The target was 2-iminobutanoate/2-iminopropanoate deaminase from Acetobacter.

Target sequence: MAHTRLRPFNTKDTYPEQELDNDLCQAVITQNTIYLRGQVPQDLDTRENVGVGDPAAQAEKVMDNIELLLSEADAKLTDICKVTVYLTDIRYREATYRVLGRRMKGVFPVFTGLVVVALARPEWLIEVDVIAERE

Starting nanobody, numbered sequentially along the chain like the target: QVQLVESGGGLVQAGGSLRLSCAASGFTGSINRMAWYRQAPGKEREWVAAIYIRGGITRYADSVKGRFTISRDNAKNTVYLQMNSLKPEDTAVYYCNVAHLPSRTEWEQYWGQGTQVTVSA

A model of the two together, with the target as the first chain:
């Protein structure tokens, strides 16, 4: 049973400052289930950070990344089933959730939100995990 | 067999325009993204623009935004890059890139051979 791996990379090449050697990818597709890598407010093509210091702008970029990856997996936002949101401060919650709610209007995902001590880079105020199921 | 054929490169003066084409053939299954990259001598290949087929979304690198336009001919499976207001720093080999799902278990990328764009001062 083969799994499809979208946008494979090694952290040595993509994040050389971390000095880690991990083989990852942006998404894994089993038969119809799509597992997205936790999306951060970093451009998928240029790797530049977007919306530094601005949780709403970061949430917009994260949703753009999610939509682009789902499109590459032949899926769409309405295929999202599970969303998990990681915040570095509870004060970012409402701004983040307003963006996510607007972008996923009518999707009705199951949803978990957490505050964590830190994400992998201090510039990232949010990270979002997504599991989707395409027909 | 899959083929990507780029054309439209050449020599142009700064401020001028060129239109690159990439004809894609031999694909089975979904074409999900068509994109342009470029590589200047001594530099790494960099992304320039992309068009995402399912959503009709177009995206551009900041260095070309407002000057370049990516578009697609639905009937011919051809992607275009209209390059206006060209600058010497746009000098590079331009590569077409296609990402597609030939089946639900495979996601693949293909690259063209490249077409040279030279912008003289």
């Amino acid at each position: 049973m083969a799994h499809t791996r979208l946008r494979p990379f090694n952290t040595k090449d993509t994040y050389p400052e971390q000095e880690l050697d991990n083989d990852l990818c942006q998404a894994v597709i089993t038969q119809n289930t799509i597992y997205l890598r936790g999306q951060v407010p970093q451009d998928l093509d240029t790797r530049e950070n977007v919306g530094v210091g601005d949780p709403a702008a970061q949430a917009e970029k994260v949703m753009d990344n999610i939509e682009l990856l789902l499109s590459e997996a032949d899926a769409k936002l309405t295929d999202i089933c599970k969303v998990t949101v990681y915040l570095t401060d509870i004060r970012y919650r409402e701004a983040t959730y307003r963006v996510l709610g607007r972008r996923m209007k009518g999707v009705f995902p199951v949803f978990t939100g957490l505050v964590v001590v830190a994400l992998a880079r201090p510039e990232w105020l949010i990270e979002v995990d997504v599991i989707a199921e395409r027909e | 067999q899959v083929q990507l054929v780029e054309s439209g490169g050449g020599l142009v003066q700064a401020g001028g325009s060129l239109r690159l084409s990439c004809a894609a053939s031999g694909f089975t299954g979904s074409i999900n993204r068509m994109a342009w990259y470029r590589q200047a001598p001594g530099k790494e290949r960099e992304w320039v623009a992309a068009i995402y087929i399912r959503g009709g979304i177009t995206r551009y690198a900041d260095s070309v935004k407002g000057r370049f336009t990516i578009s697609r001919d639905n009937a011919k499976n051809t992607v275009y890059l209209q390059m206006n207001s060209l600058k010497p720093e746009d000098t590079a080999v331009y590569y077409c890139n296609v990402a597609h799902l030939p089946s639900r278990t495979e996601w693949e990328q293909y690259w063209g051979q490249g077409t040279q764009v030279t912008v003289s001062a």

All structures and effects described here came from structure prediction, and none was measured in a binding experiment.

The first variant carried L101->F in CDR3, where the leucine had packed against the target's A73 and D74, at the end of a helix. Computed binding went down sharply, and the nanobody could no longer be placed on the target with confidence. A rigid aromatic ring may have fitted this spot less well than the smaller leucine, so the starting design remained the current lead.

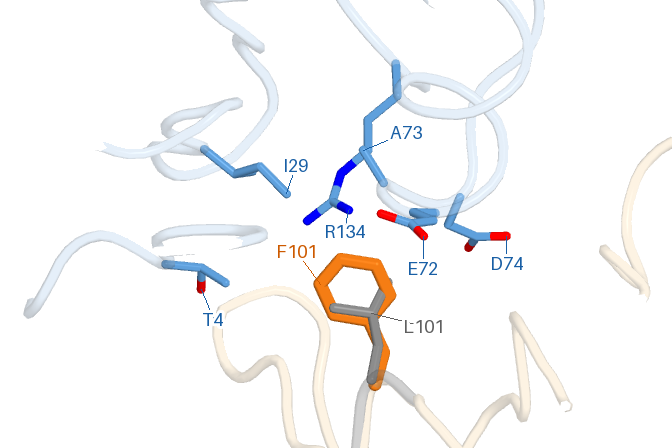
L101->F near the target's A73 and D74, with the old side chain in gray, the new one in orange and target residues in blue. Dashes in these pictures mark polar contacts in a single prediction; only those that persist from model to model count as bonds in the text.

N32->T + L101->F paired the same edit with one in CDR1, where the binder's N32 had rested against the target's E72. Computed binding went down, though less steeply than before, and the pair was not kept. T32 hydrogen-bonded to the backbone of the target's E72 and packed on E72 and D74, while F101 reached the target's I29 as well as A73 and D74. The binder's R33 lost its salt bridge to the target's D45. Since only T32 distinguished this variant from the previous one, threonine appeared to offset part of the cost of phenylalanine.

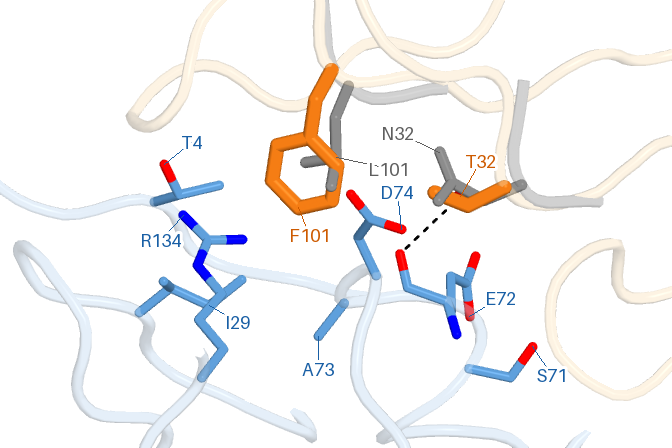
N32->T + L101->F with the target's I29, E72, A73 and D74.

Y52->F + L101->I combined edits in CDR2 and CDR3. Y52 had hydrogen-bonded to the target's R7 and lain against its helical residues L68, S71 and E72, and L101 had touched A73 and D74. The result was a large drop in computed binding, with no reliable pose. Phenylalanine lacks the hydroxyl that lets tyrosine bond through its side chain, and isoleucine branches closer to the backbone than leucine. Either difference could have been responsible.

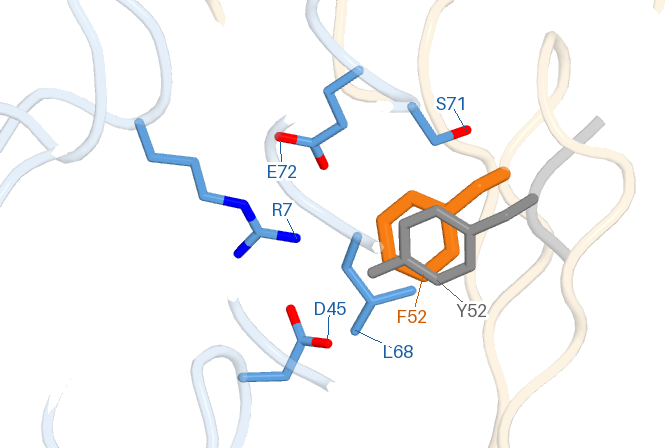
Y52->F with the target's R7, L68, S71 and E72.

In G55->R + L101->V, a CDR2 glycine that only grazed the target's S71 was replaced along with the leucine beside A73 and D74. Computed binding fell far below that of the current lead, and the model settled on no clear arrangement. Valine may have been too short to stand in for leucine, or arginine too large for a site that had held no side chain.

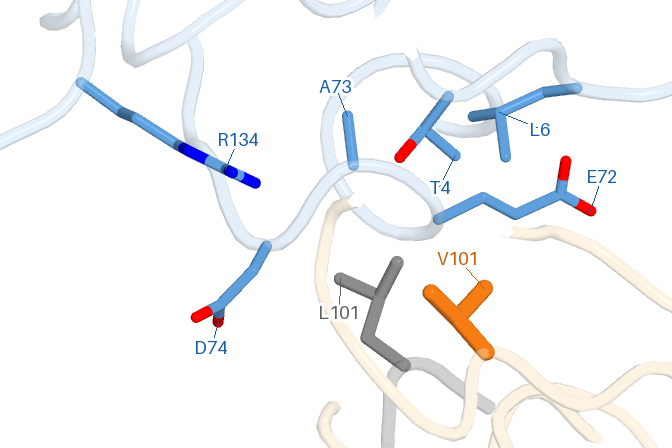
L101->V near the target's E72, A73 and D74.

N32->D + R59->Y altered the asparagine next to the target's E72 and a CDR2 arginine. R59 had formed salt bridges with the target's loop residues D43 and D45 and packed on L68, close to the like-charged K61. Computed binding went down heavily, leaving the pose uncertain. Both edits were plausibly at odds with this acidic surface, since one brought a negative charge toward E72 and the other removed the positive partner of the aspartates.

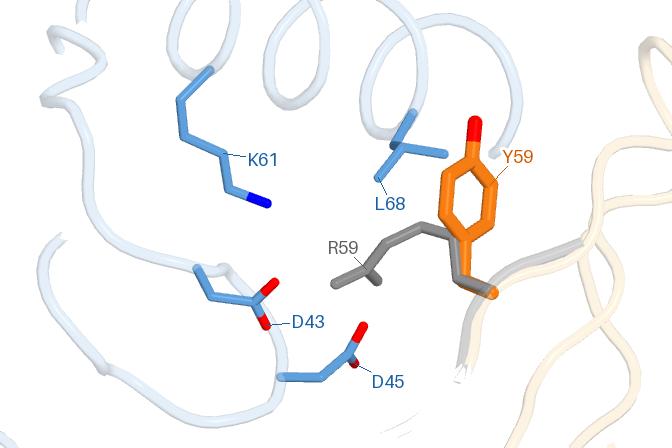
R59->Y laid onto the earlier design's pose, with the target's D43, D45, K61 and L68.

S30->R + N32->T changed CDR1 alone. S30 had made no lasting contact with the target, whereas the binder's N32 had packed on E72. Computed binding went up, and this variant became the current lead. R30 lay against the target's D74 and formed a salt bridge with it, and T32 again hydrogen-bonded to the backbone of E72. The binder's A99 and W107 also came to touch E72, although R33 lost its salt bridge there and L101 moved off D74. A positive charge and a compact hydroxyl-bearing side chain probably suited the acidic end of the helix, but the share of each in this gain was not resolved.

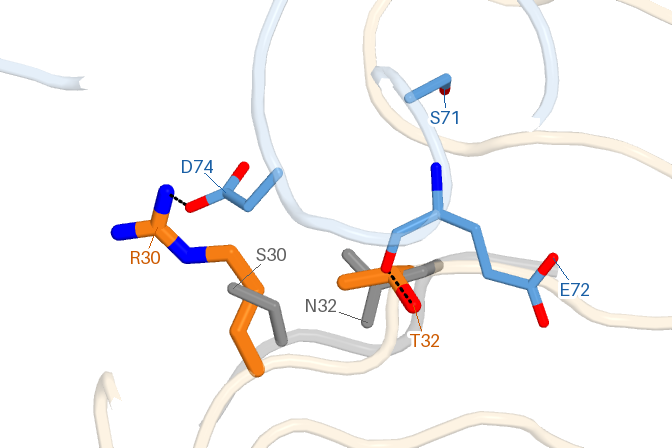
S30->R + N32->T with the target's S71, E72 and D74.

Y52->W was tested by itself, replacing the tyrosine that bonded to the target's R7 and covered L68, S71 and E72. A steep fall in computed binding followed, and no dependable pose emerged. Aromatic character alone was evidently not enough. The larger indole may have fitted poorly against the helix, and it could not offer a hydroxyl to R7.

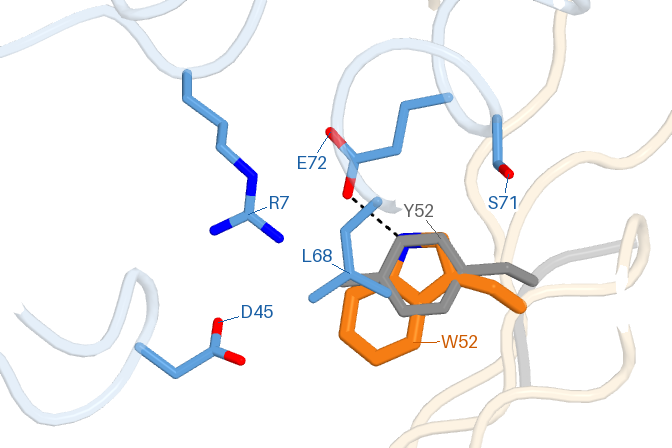
Y52->W with the target's R7, L68, S71 and E72.

G55->A added a methyl group at a CDR2 position that had no persistent target contact in the current lead. This raised computed binding, and the edit was carried forward. The backbone of A55 hydrogen-bonded to the target's S71. Elsewhere, the binder's R33 exchanged its salt bridge with D45 for one with E72, and A99 and W107 withdrew from E72. Because the new bond at position 55 came from the backbone, alanine may have acted by restricting the flexible loop to a shape that met the helix.

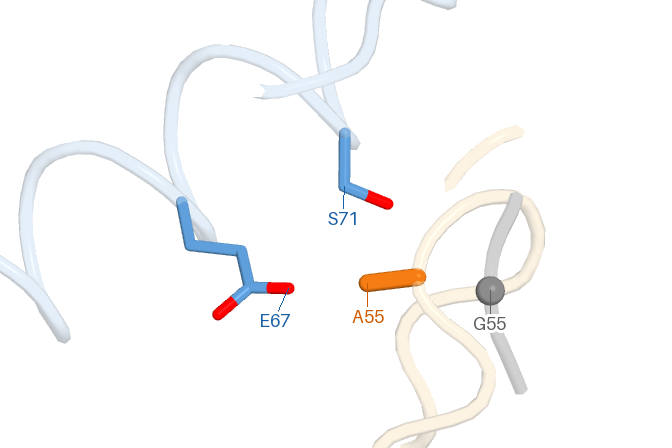
G55->A with the target's E67 and S71.

T32->V + Y52->K replaced two hydroxyl-bearing residues. T32 had bonded to the backbone of the target's E72 and touched E72 and D74, while Y52 had contacted R7, L68, S71 and E72. Computed binding dropped greatly, and the complex lost its defined pose. Valine has nearly the shape of threonine but no side-chain hydrogen bonding. Lysine gave up the flat packing surface of tyrosine and could have been repelled by R7, so either edit might have explained the loss.

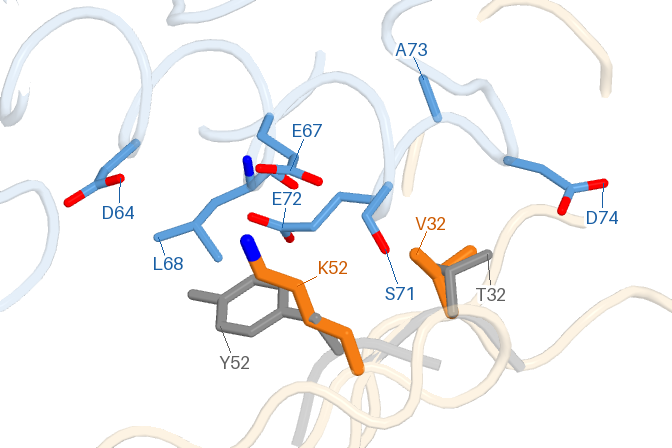
T32->V + Y52->K laid onto the earlier design's pose, with the target's L68, S71, E72 and D74.

T58->L + R59->K changed adjacent CDR2 residues. T58 had stayed largely clear of the target, and R59 had paired with D43 and D45 and packed on L68. Computed binding rose, making this variant the current lead. K59 retained the salt bridges and the L68 contact, still near the target's K61, and L58 remained out of steady contact. The binder's Y52 gained a hydrogen bond to D45 while losing its packing on S71. Lysine's smaller charged tip may have allowed Y52 to approach D45, although an indirect effect of L58 could not be excluded.

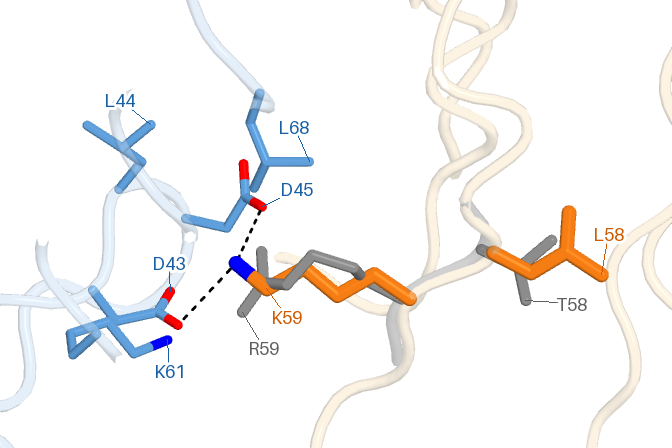
T58->L + R59->K with the target's D43, D45, K61 and L68.

A55->K + K59->W replaced the alanine whose backbone bonded to the target's S71 and the lysine paired with D43 and D45. Computed binding went down by a wide margin, and no trustworthy placement was found. Tryptophan could not form the salt bridges, and a long, charged side chain at position 55 may have disturbed the loop, as was also possible with arginine earlier.

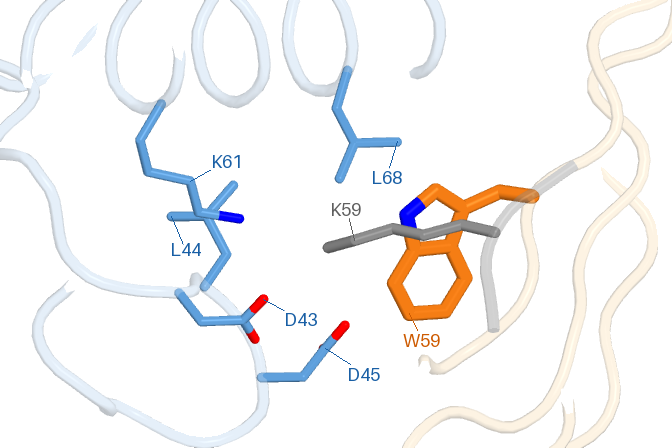
K59->W with the target's D43, D45, K61 and L68.

I53->V + L101->R shortened a CDR2 residue that merely brushed the target's S71 and replaced the leucine on A73 and D74. Computed binding declined sharply. V53 still only brushed S71, while R101 kept the leucine's packing and added a hydrogen bond to the backbone of A73. However, R101 sat close to the target's R134, and the binder's R104 and W107 lost their packing on R134 and R7, respectively. Charge repulsion may have unsettled CDR3 and outweighed the new bond, though V53 could also have contributed.

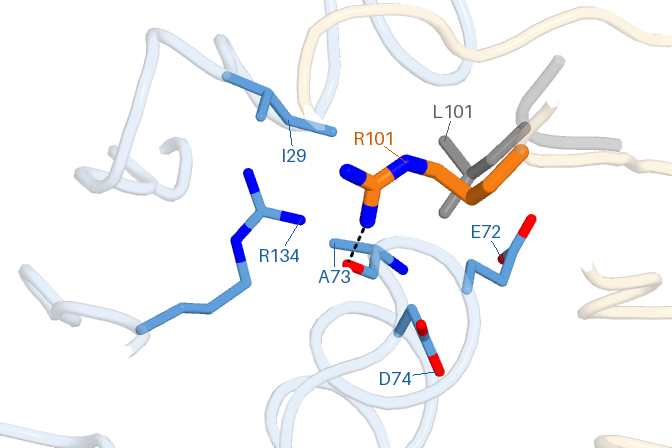
L101->R with the target's A73, D74 and R134.

K59->Y + T105->K exchanged the partner of the target's D43 and D45 together with a CDR3 threonine, which had made a backbone hydrogen bond to the target's T4 and touched Q31. The variant showed much lower computed binding and an unresolved pose. This matched the earlier variants with an aromatic residue at position 59 and pointed to the lost salt bridges, but each of these variants also carried another edit.

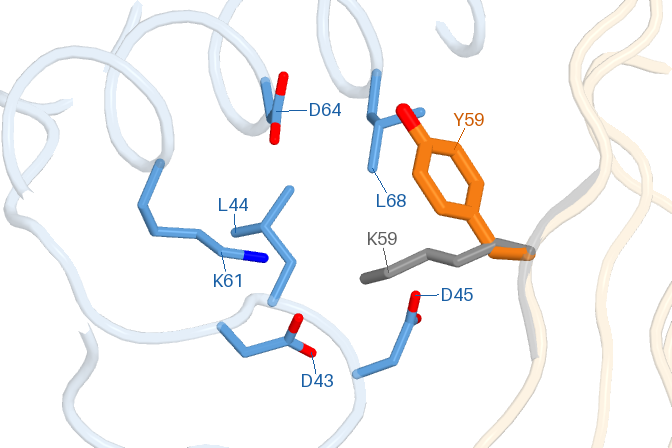
K59->Y laid onto the earlier design's pose, with the target's D43, D45, K61 and L68.

R30->S + Y52->T restored the original serine in place of the arginine paired with the target's D74. It also replaced the tyrosine, which by then hydrogen-bonded to R7 and D45 and packed on L68 and E72. Computed binding went down steeply, and the model gave no convincing complex. The starting design had held a pose with S30, which made Y52->T the stronger suspect. Threonine retained a hydroxyl but probably lacked the reach and surface of tyrosine.

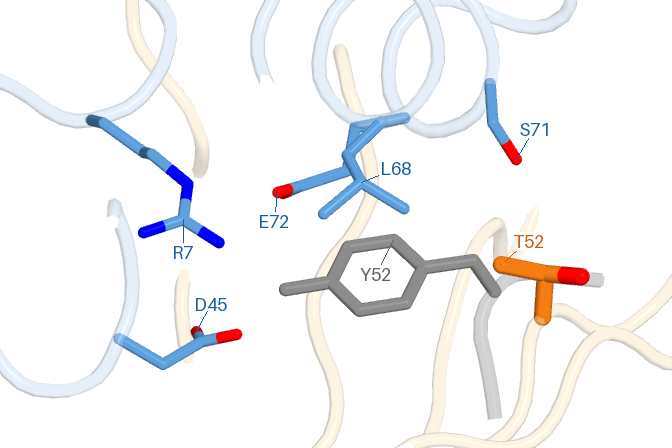
R30->S + Y52->T is represented by Y52->T, laid onto the earlier design's pose with the target's R7, D45, L68 and E72.

S103->N changed a CDR3 residue with no regular target contact. Computed binding was essentially unchanged, and the current lead was retained. N103 also stayed away from the target, so exchanging one small polar residue for another presumably mattered little.

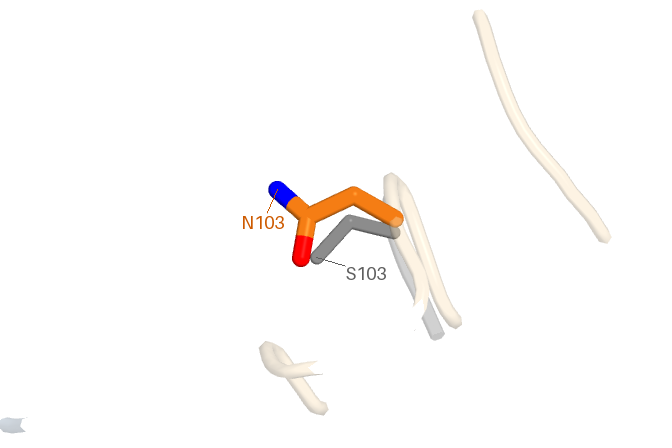
S103->N, with no target residue close enough to be drawn.

The best design overall carried S30->R + N32->T + G55->A + T58->L + R59->K. Its computed binding was far above that of the starting nanobody, and its interface was predicted with confidence.

Final sequence: QVQLVESGGGLVQAGGSLRLSCAASGFTGRITRMAWYRQAPGKEREWVAAIYIRAGILKYADSVKGRFTISRDNAKNTVYLQMNSLKPEDTAVYYCNVAHLPSRTEWEQYWGQGTQVTVSA

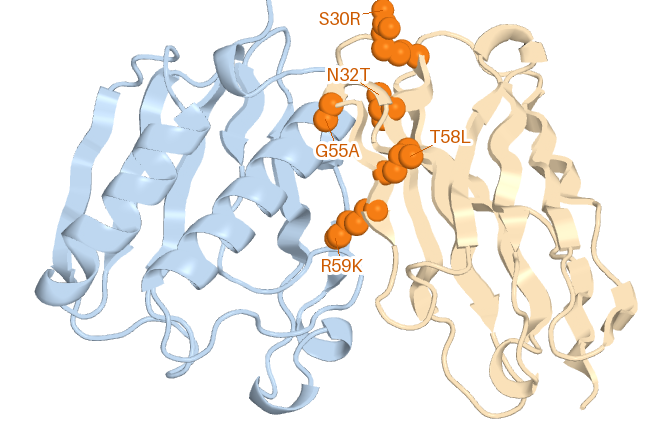
The whole final complex, with the target in pale blue, the binder in pale orange and side chains that differ from the start as orange spheres.

The predictions favored a binder that covered the target's helix from E67 to A73 and brought positive charge to the acidic residues around it. Binder R30 and R54 met D74, R33 met E72, and lysine or arginine at position 59 met D43 and D45. Against the helix, the preferred residues were threonine at 32 to bond to the E72 backbone, tyrosine at 52 to combine packing with hydrogen bonds to R7 and D45, and a small alanine at 55 beside S71. Binder W47 and I57 added packing on D45 and T46 and on E67 and L68, respectively, although neither was varied. In CDR3, L101 rested on A73, and residues 104 to 107 engaged the target's N-terminal strand and C-terminal residues, partly through backbone hydrogen bonds.

The predictions argued against replacing the binder's Y52 or L101, since every variant that did so lowered computed binding. With less certainty, because these edits were tested only in pairs, they also disfavored an aromatic residue at 59, a long basic residue at 55, and aspartate or valine at 32. Added positive charge appeared useful where it faced the target's carboxylates, but was a likely liability near its R7 and R134.